Interviewer: How does a binder cover greasy side chains while satisfying the amides and charges scattered among them? That is the problem at this site on a DUF3793 family protein from Bacillota.

The target is: MSQEVFELVQGMDLKSIETQIALQCAPLISGLKVSNLLIISAEDEALVRVILRRSGISFFRLLRTGEKVTFLLFRKNPLEAYLKQQEVEAMLAEAGYAELSLGNILSTFQKRYAHYMSAGGRFPHEMGLLLGYPAEDVRGFVENEGKNFLYSGYWKVYADVEEKRRLFQKFENAKETVIQLLSYGVGIQDILDIYKDENEPKQAAV

The starting 79-residue minibinder is: DDKFKKLLLKILYGNFSPEEIAKKFINFFFQYPDLEKFKKVVKYFKEKGKYKVLEELFDLAKLFLSDDYIVTYYDAKKS

Folding the sequences together gives this model.
Amino acid sequence: MSQEVFELVQGMDLKSIETQIALQCAPLISGLKVSNLLIISAEDEALVRVILRRSGISFFRLLRTGEKVTFLLFRKNPLEAYLKQQEVEAMLAEAGYAELSLGNILSTFQKRYAHYMSAGGRFPHEMGLLLGYPAEDVRGFVENEGKNFLYSGYWKVYADVEEKRRLFQKFENAKETVIQLLSYGVGIQDILDIYKDENEPKQAAV
Amino acid sequence: DDKFKKLLLKILYGNFSPEEIAKKFINFFFQYPDLEKFKKVVKYFKEKGKYKVLEELFDLAKLFLSDDYIVTYYDAKKS
Repeated sequence: MSQEVFELVQGMDLKSIETQIALQCAPLISGLKVSNLLIISAEDEALVRVILRRSGISFFRLLRTGEKVTFLLFRKNPLEAYLKQQEVEAMLAEAGYAELSLGNILSTFQKRYAHYMSAGGRFPHEMGLLLGYPAEDVRGFVENEGKNFLYSGYWKVYADVEEKRRLFQKFENAKETVIQLLSYGVGIQDILDIYKDENEPKQAAV
Repeated sequence: DDKFKKLLLKILYGNFSPEEIAKKFINFFFQYPDLEKFKKVVKYFKEKGKYKVLEELFDLAKLFLSDDYIVTYYDAKKS
């Protein structure tokens, strides 16, 4: 984000759940990404579920502690389509995923994520696939042990740097737009409704 | 490096709240991305038992920095 917007955000109520959703998930909200992580205070979980209900965004809890909740937020059909790509399925199988339905992938990853958070060990880098990162960049990361990347932005880039830099700029622009709408008093539910109409056209009103 | 050392000295000799300390580091890493220095900051405050600083640092990092910082944070805390 620009320095001007960064300073604007620091003057906002950063504890507000609307600000939390906007700052963490603007690329997903705008339809540029198929998924995002959302990490919030555990006390806000019920409110997040209410806000996201009927938004067209699905949510799956990866972990809840006494203080924090971690969700994977995603658009179901686009994420399922991405995960069914031949290379992505092959990478999941190589990582030891036996059942490749969305529900089983999420359940398996949830267990691995919780294990990493409690016991340590190797981070489950297949999270990049669940976040919709390009398969070539996730593979490059795994093969290079996170080294030798060509560029680092929202993820470590191993191919097509200029294309991904342009995409990351689109993510930044989406974040700035969502933040500006909030600063003008547009509520997060109205923002979600605007982007829902653009991403999932509604049937004509009766 | 010299800017990072100056930041560390300012924080160590100042009477800043945990929230203010976290904001100063986030402002630094927003302008000068560096996962290894971030890891060192997390390890330092973990070793000093400054858990309120760590909590505030994480809460800002997830908003303003890339997902790599979240992974690096958890990695540093477990060592």

Designer: Every structure and binding effect here is computed, not measured. Each binder mutant is compared with its parent, the best design so far.

Interviewer: After p.Asp34Asn + p.Leu35Val, how well does it bind?

Designer: About as well as before, by prediction, so the parent stays. Binder position 34 makes no steady contact either way, and position 35 merely goes from grazing target Lys156 to grazing Ser152.

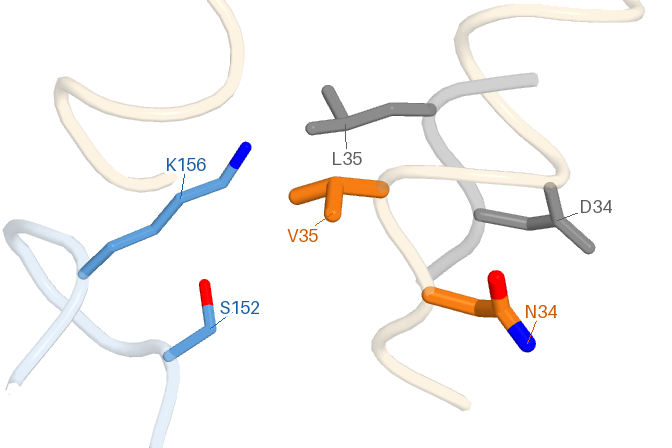
p.Asp34Asn + p.Leu35Val, with old side chains gray, new ones orange, and target Ser152 and Lys156 blue. Here and below, any dashes link polar atoms that lie close in one sampled model; the text goes by what most predictions agree on, which may be fewer bonds.

Interviewer: What is the impact of p.Phe58Val + p.Asp59Glu?

Designer: Strongly negative, the prediction says. In the parent's fourth helix, Phe58 rests against target Ile39 and Lys68, and Asp59 forms a salt bridge with that lysine. The mutant cannot be placed reliably, so its contacts are unknown.

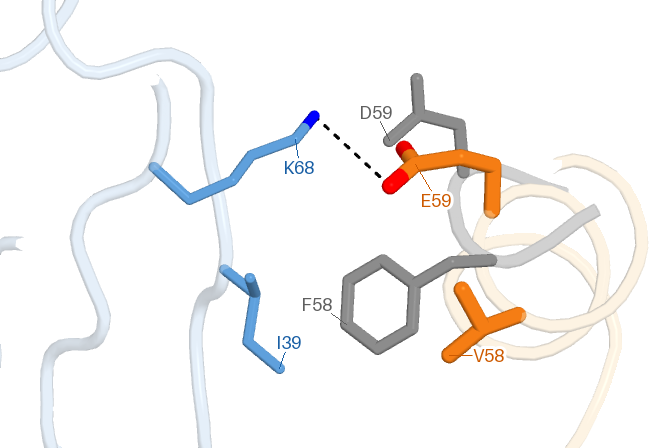
p.Phe58Val + p.Asp59Glu beside target Ile39 and Lys68.

Interviewer: Were the binder to carry p.Leu35Val + p.Lys78Phe, how would it fare?

Designer: Better than the parent, as modelled, and both mutations carry forward. In the fifth helix, Phe78 loses lysine's hydrogen bond to the target backbone but still covers Tyr116, Met117 and Gly120. A ring plausibly suits that patch, and binder Val35 only brushes the target, though neither mutation is isolated.

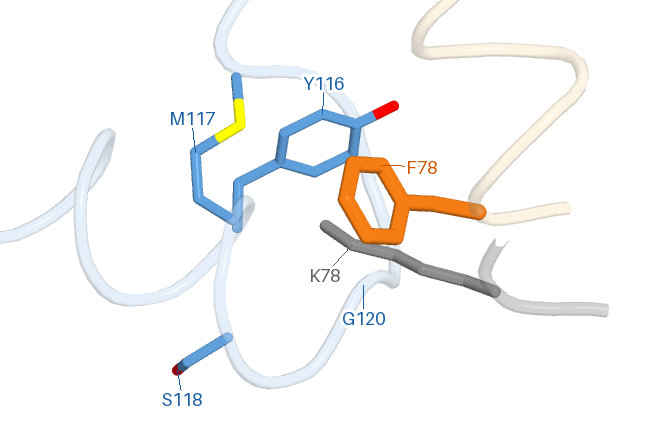
p.Lys78Phe with target Tyr116, Met117 and Gly120.

Interviewer: Is p.Phe30Met a gain, a loss, or neutral?

Designer: A predicted loss. This second-helix position keeps target Met1 and Phe6 but loses Gln3, and binder Asn27 loses its hydrogen bond to target Gln10. Flexible methionine may brace this region less well than a ring.

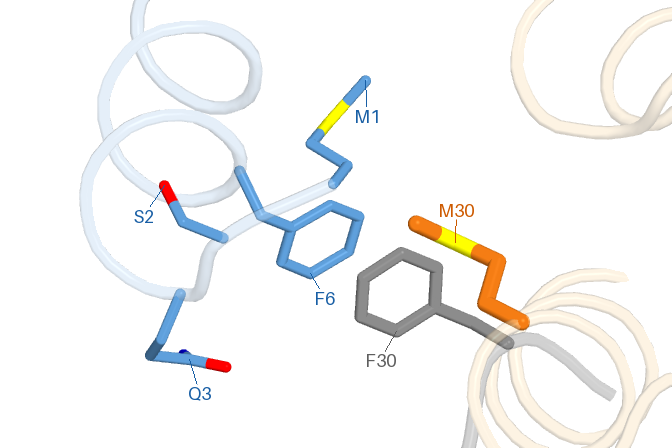
p.Phe30Met with target Met1, Gln3 and Phe6.

Interviewer: How well does it bind after p.Val71Ile + p.Tyr74Gln?

Designer: Better, by prediction, making this the new parent. In the fifth helix, the larger Ile71 reaches beyond target Phe123 to Met127 and Tyr133. Binder Gln74 keeps tyrosine's contacts and adds a hydrogen bond to target Tyr113. Either or both could be responsible.

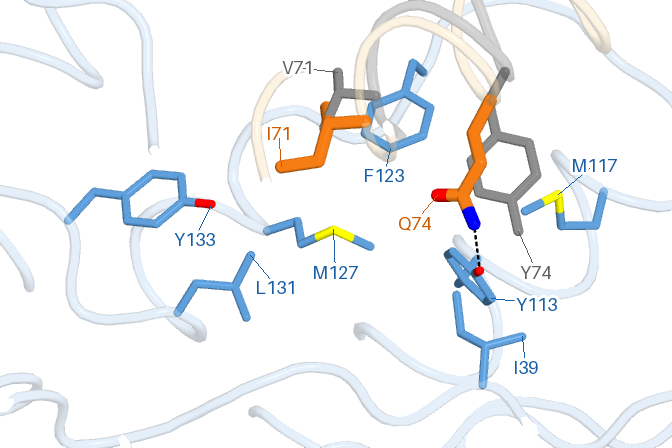
p.Val71Ile + p.Tyr74Gln with target Tyr113, Phe123, Met127 and Tyr133.

Interviewer: How would you describe the impact of p.Asp67Tyr?

Designer: Strongly negative, as computed. Binder Asp67 hydrogen-bonds to target Asn36 and touches Tyr154, whereas tyrosine lies against Leu37, Met127, Leu131 and Tyr133. The new hydrophobic contact apparently cannot compensate for replacing a small polar residue.

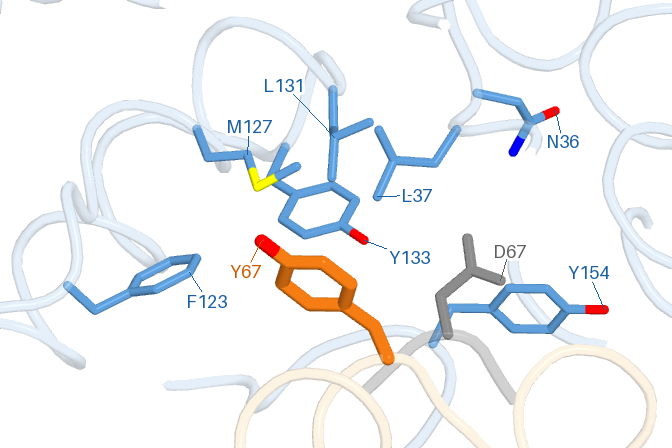
p.Asp67Tyr with target Asn36, Leu37, Met127 and Tyr154.

Interviewer: How would p.Ile26Tyr + p.Phe64Leu fare against the parent?

Designer: It is expected to fare far worse. Both original residues touch target Phe6, and binder Phe64 also meets target Val9, Gln10 and Leu14. No dependable arrangement emerges for the mutant, leaving the cause open.

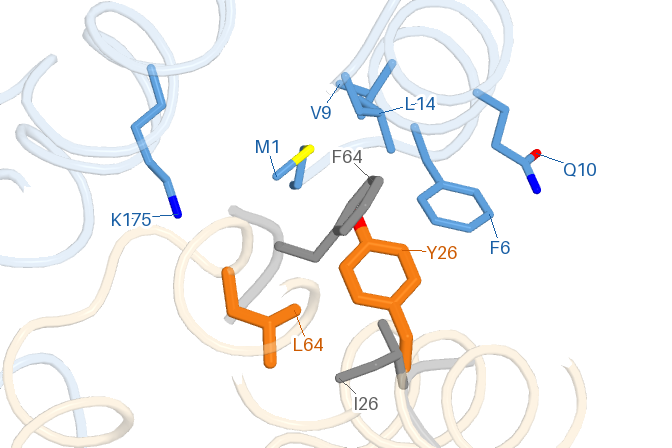
p.Ile26Tyr + p.Phe64Leu with target Phe6, Val9, Gln10 and Leu14.

Interviewer: Label p.Lys62His + p.Thr72Tyr as gain, loss, or neutral.

Designer: A large predicted loss. Binder Lys62 hydrogen-bonds to target Gln20 and the Ile39 backbone, while histidine bonds to Gln24 instead. Binder position 72 keeps its bond to target Lys156. Histidine's shorter reach may matter, but tyrosine's bulk could too.

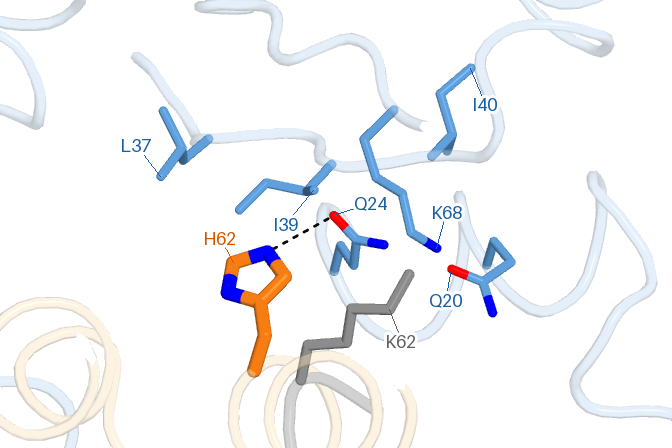
p.Lys62His with target Gln20, Gln24 and Ile39.

Interviewer: After p.Phe64Leu alone, how well does it bind?

Designer: About as well, as modelled, so the parent keeps Phe64. Leucine loses target Leu14 but retains Phe6, Val9 and Gln10. That suggests the earlier pair suffers from binder Tyr26, alone or in combination.

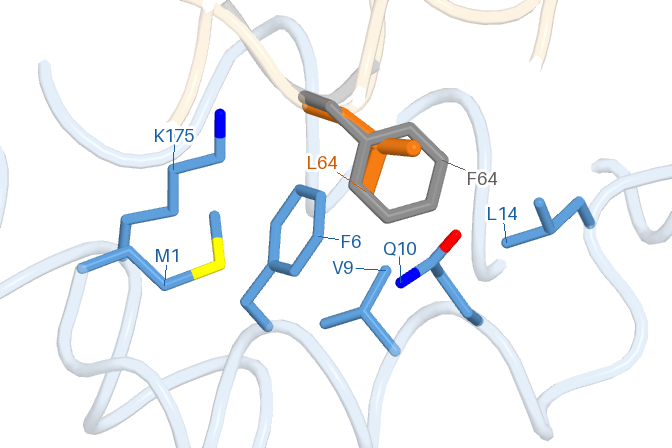
p.Phe64Leu with target Phe6, Val9, Gln10 and Leu14.

Interviewer: What effect does p.Leu63Ile + p.Phe64Ile have?

Designer: A strongly negative one, by prediction. Binder position 63 loses target Gln20, and position 64 retains only target Phe6. Isoleucine branches close to the backbone, which may fit this stretch of the fourth helix poorly.

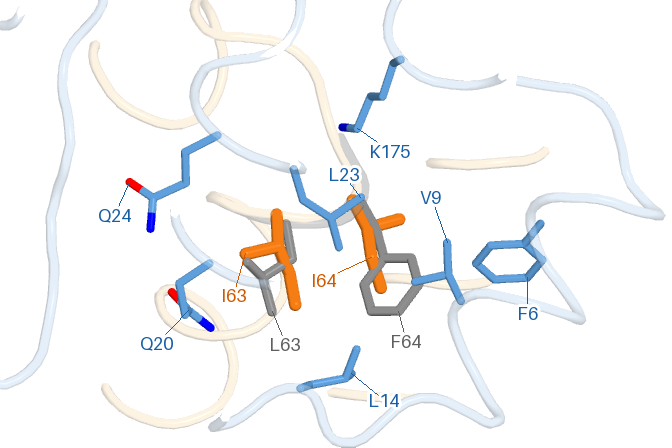
p.Leu63Ile + p.Phe64Ile with target Phe6, Leu14, Gln20 and Leu23.

Interviewer: Were the binder to carry p.Ser79Leu, how would it compare?

Designer: Far worse than the parent, as computed. The binder's terminal serine makes a backbone hydrogen bond to target Tyr116, while leucine finds no lasting contact. Contacts also shift elsewhere, but the size of the drop is not well explained.

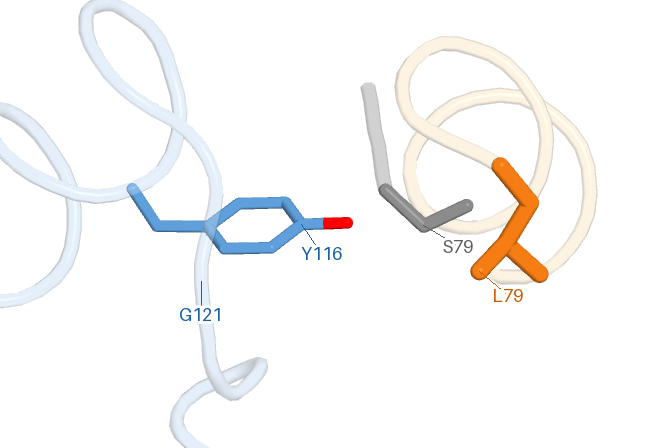
p.Ser79Leu with target Tyr116 and Gly121.

Interviewer: Gain, loss, or neutral for p.Asn27Ser + p.Gln31Ser?

Designer: A predicted loss. These second-helix amides hydrogen-bond to target Gln10 and Gln3, respectively. The serines only skim the surface, probably being too short to bridge the gap.

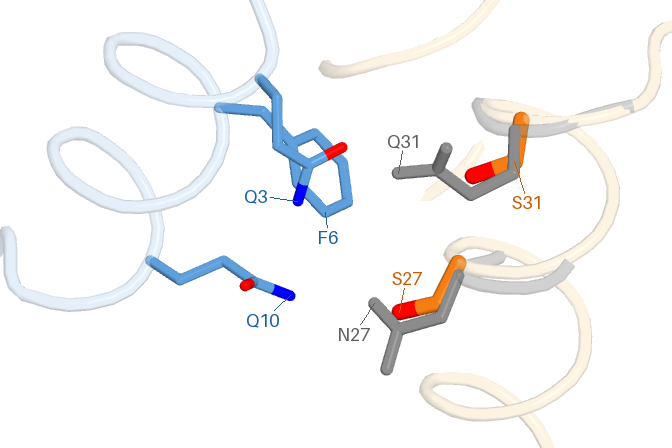
p.Asn27Ser + p.Gln31Ser with target Gln3, Phe6 and Gln10.

Interviewer: How well does it bind with p.Lys62Ala + p.Phe78Lys?

Designer: Far less well, by prediction. Alanine gives up the hydrogen bonds to target Gln20 and Ile39. Binder Lys78 still lies against target Tyr116 and Met117 and bonds to their backbone, but lacks the ring. Either change could contribute.

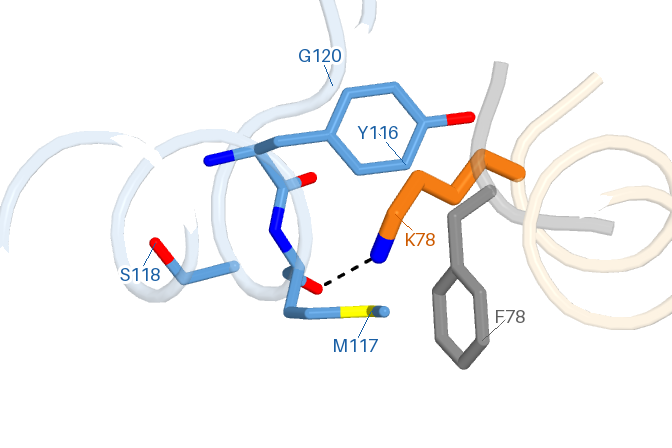
p.Phe78Lys with target Tyr116, Met117 and Gly120.

Interviewer: What is the impact of p.Phe64Met + p.Gln74His?

Designer: Strongly negative, as modelled. Methionine loses target Leu14, and histidine loses the hydrogen bond to target Tyr113. Since leucine at binder position 64 sheds Leu14 without evident cost, I suspect the histidine, though it is not isolated.

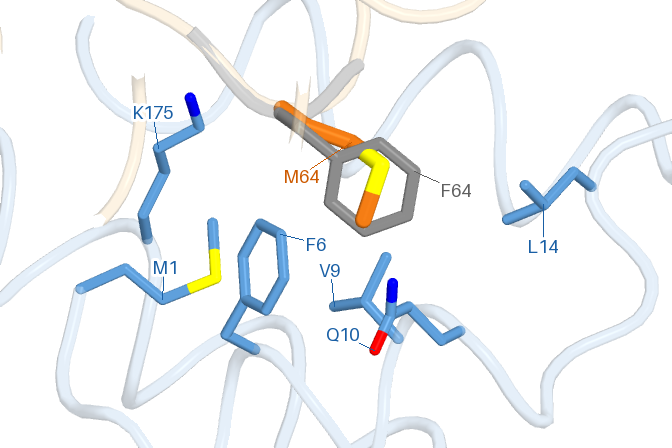
p.Phe64Met with target Phe6, Val9, Gln10 and Leu14.

Interviewer: How would a binder carrying p.Leu63Tyr fare?

Designer: Far worse than the parent, the prediction says. Binder Leu63 nestles among target Leu14, Gln20 and Leu23. Tyrosine may be too large for that space, although there is no trustworthy mutant complex to inspect.

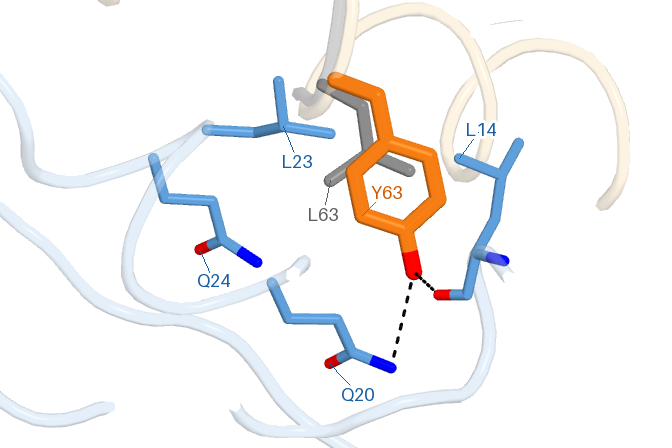
p.Leu63Tyr with target Leu14, Gln20 and Leu23.

Interviewer: How would you label p.Glu55Ile + p.Leu60Ser?

Designer: A large computed loss. Binder Glu55 sits near the like-charged target Glu67, binder Leu60 grazes target Leu14, and neither replacement makes steady contact. That hardly explains the result; perhaps serine destabilizes the fourth helix.

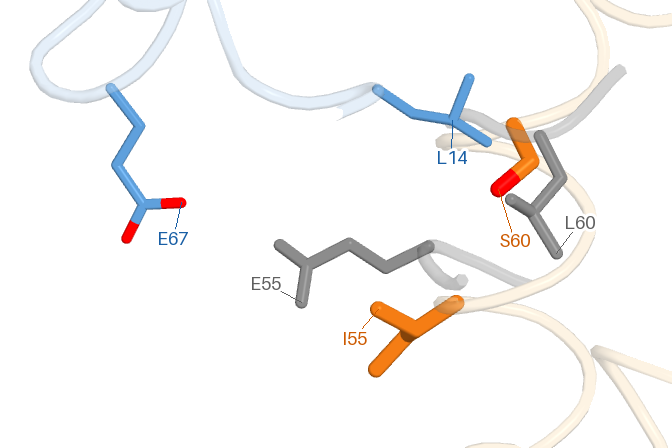
p.Glu55Ile + p.Leu60Ser with target Leu14 and Glu67.

Interviewer: After p.Glu55Arg + p.Leu63Lys, how well does it bind?

Designer: It is expected to bind far less well, and its placement is uncertain. Arginine could in principle pair with target Glu67, but lysine would bring a charge against target Leu14 and Leu23, which may be costly.

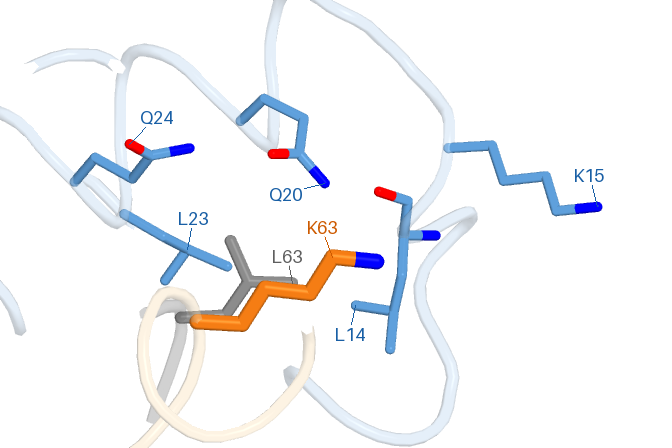
p.Leu63Lys laid onto the parent's pose, with target Leu14, Gln20 and Leu23.

Interviewer: How would you describe the impact of p.Asp75Met?

Designer: Positive, by prediction, and it carries forward. This fifth-helix position keeps its backbone hydrogen bond to target Tyr116 and its contact with Phe123, adding His125 and Phe141. A long, nonpolar side chain plausibly suits those rings better than a carboxylate.

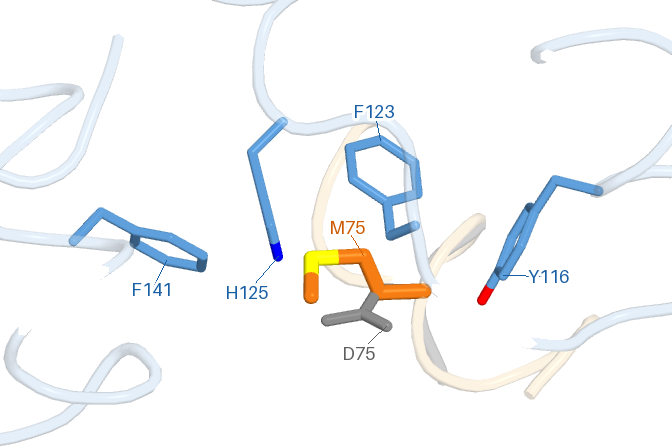
p.Asp75Met with target Tyr116, Phe123, His125 and Phe141.

Interviewer: Which design is best overall?

Designer: The one carrying p.Leu35Val + p.Val71Ile + p.Tyr74Gln + p.Asp75Met + p.Lys78Phe. It is predicted to bind far better than the start, with a confidently modelled interface.

Its sequence is: DDKFKKLLLKILYGNFSPEEIAKKFINFFFQYPDVEKFKKVVKYFKEKGKYKVLEELFDLAKLFLSDDYIITYQMAKFS

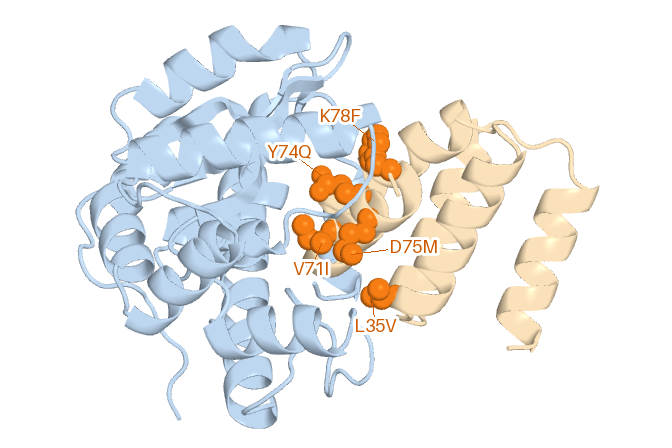
The whole final complex, with the target pale blue, the binder pale orange, and side chains that differ from the start as orange spheres.

Interviewer: So what does this target want from a binder?

Designer: The predictions favor hydrophobic side chains on the binder's fifth helix: Ile71 and Met75 around target Phe123, and Phe78 against target Tyr116 and Met117. Alongside them they favor polar residues, with binder Gln74 reaching target Tyr113 and aspartate preferred to tyrosine at binder position 67.

On the fourth helix, they favor keeping Phe58, the salt-bridging Asp59, the long hydrogen-bond donor Lys62, the snug Leu63, and phenylalanine or leucine at 64. The second helix contributes a ring at 30 and amides at 27 and 31, while the tail keeps Ser79. They argue against shortening those polar side chains or putting a bulky ring at 63 and, less certainly because the mutations come paired, against charge at 63, isoleucines at 63 and 64, tyrosine at 26, or serine at 60.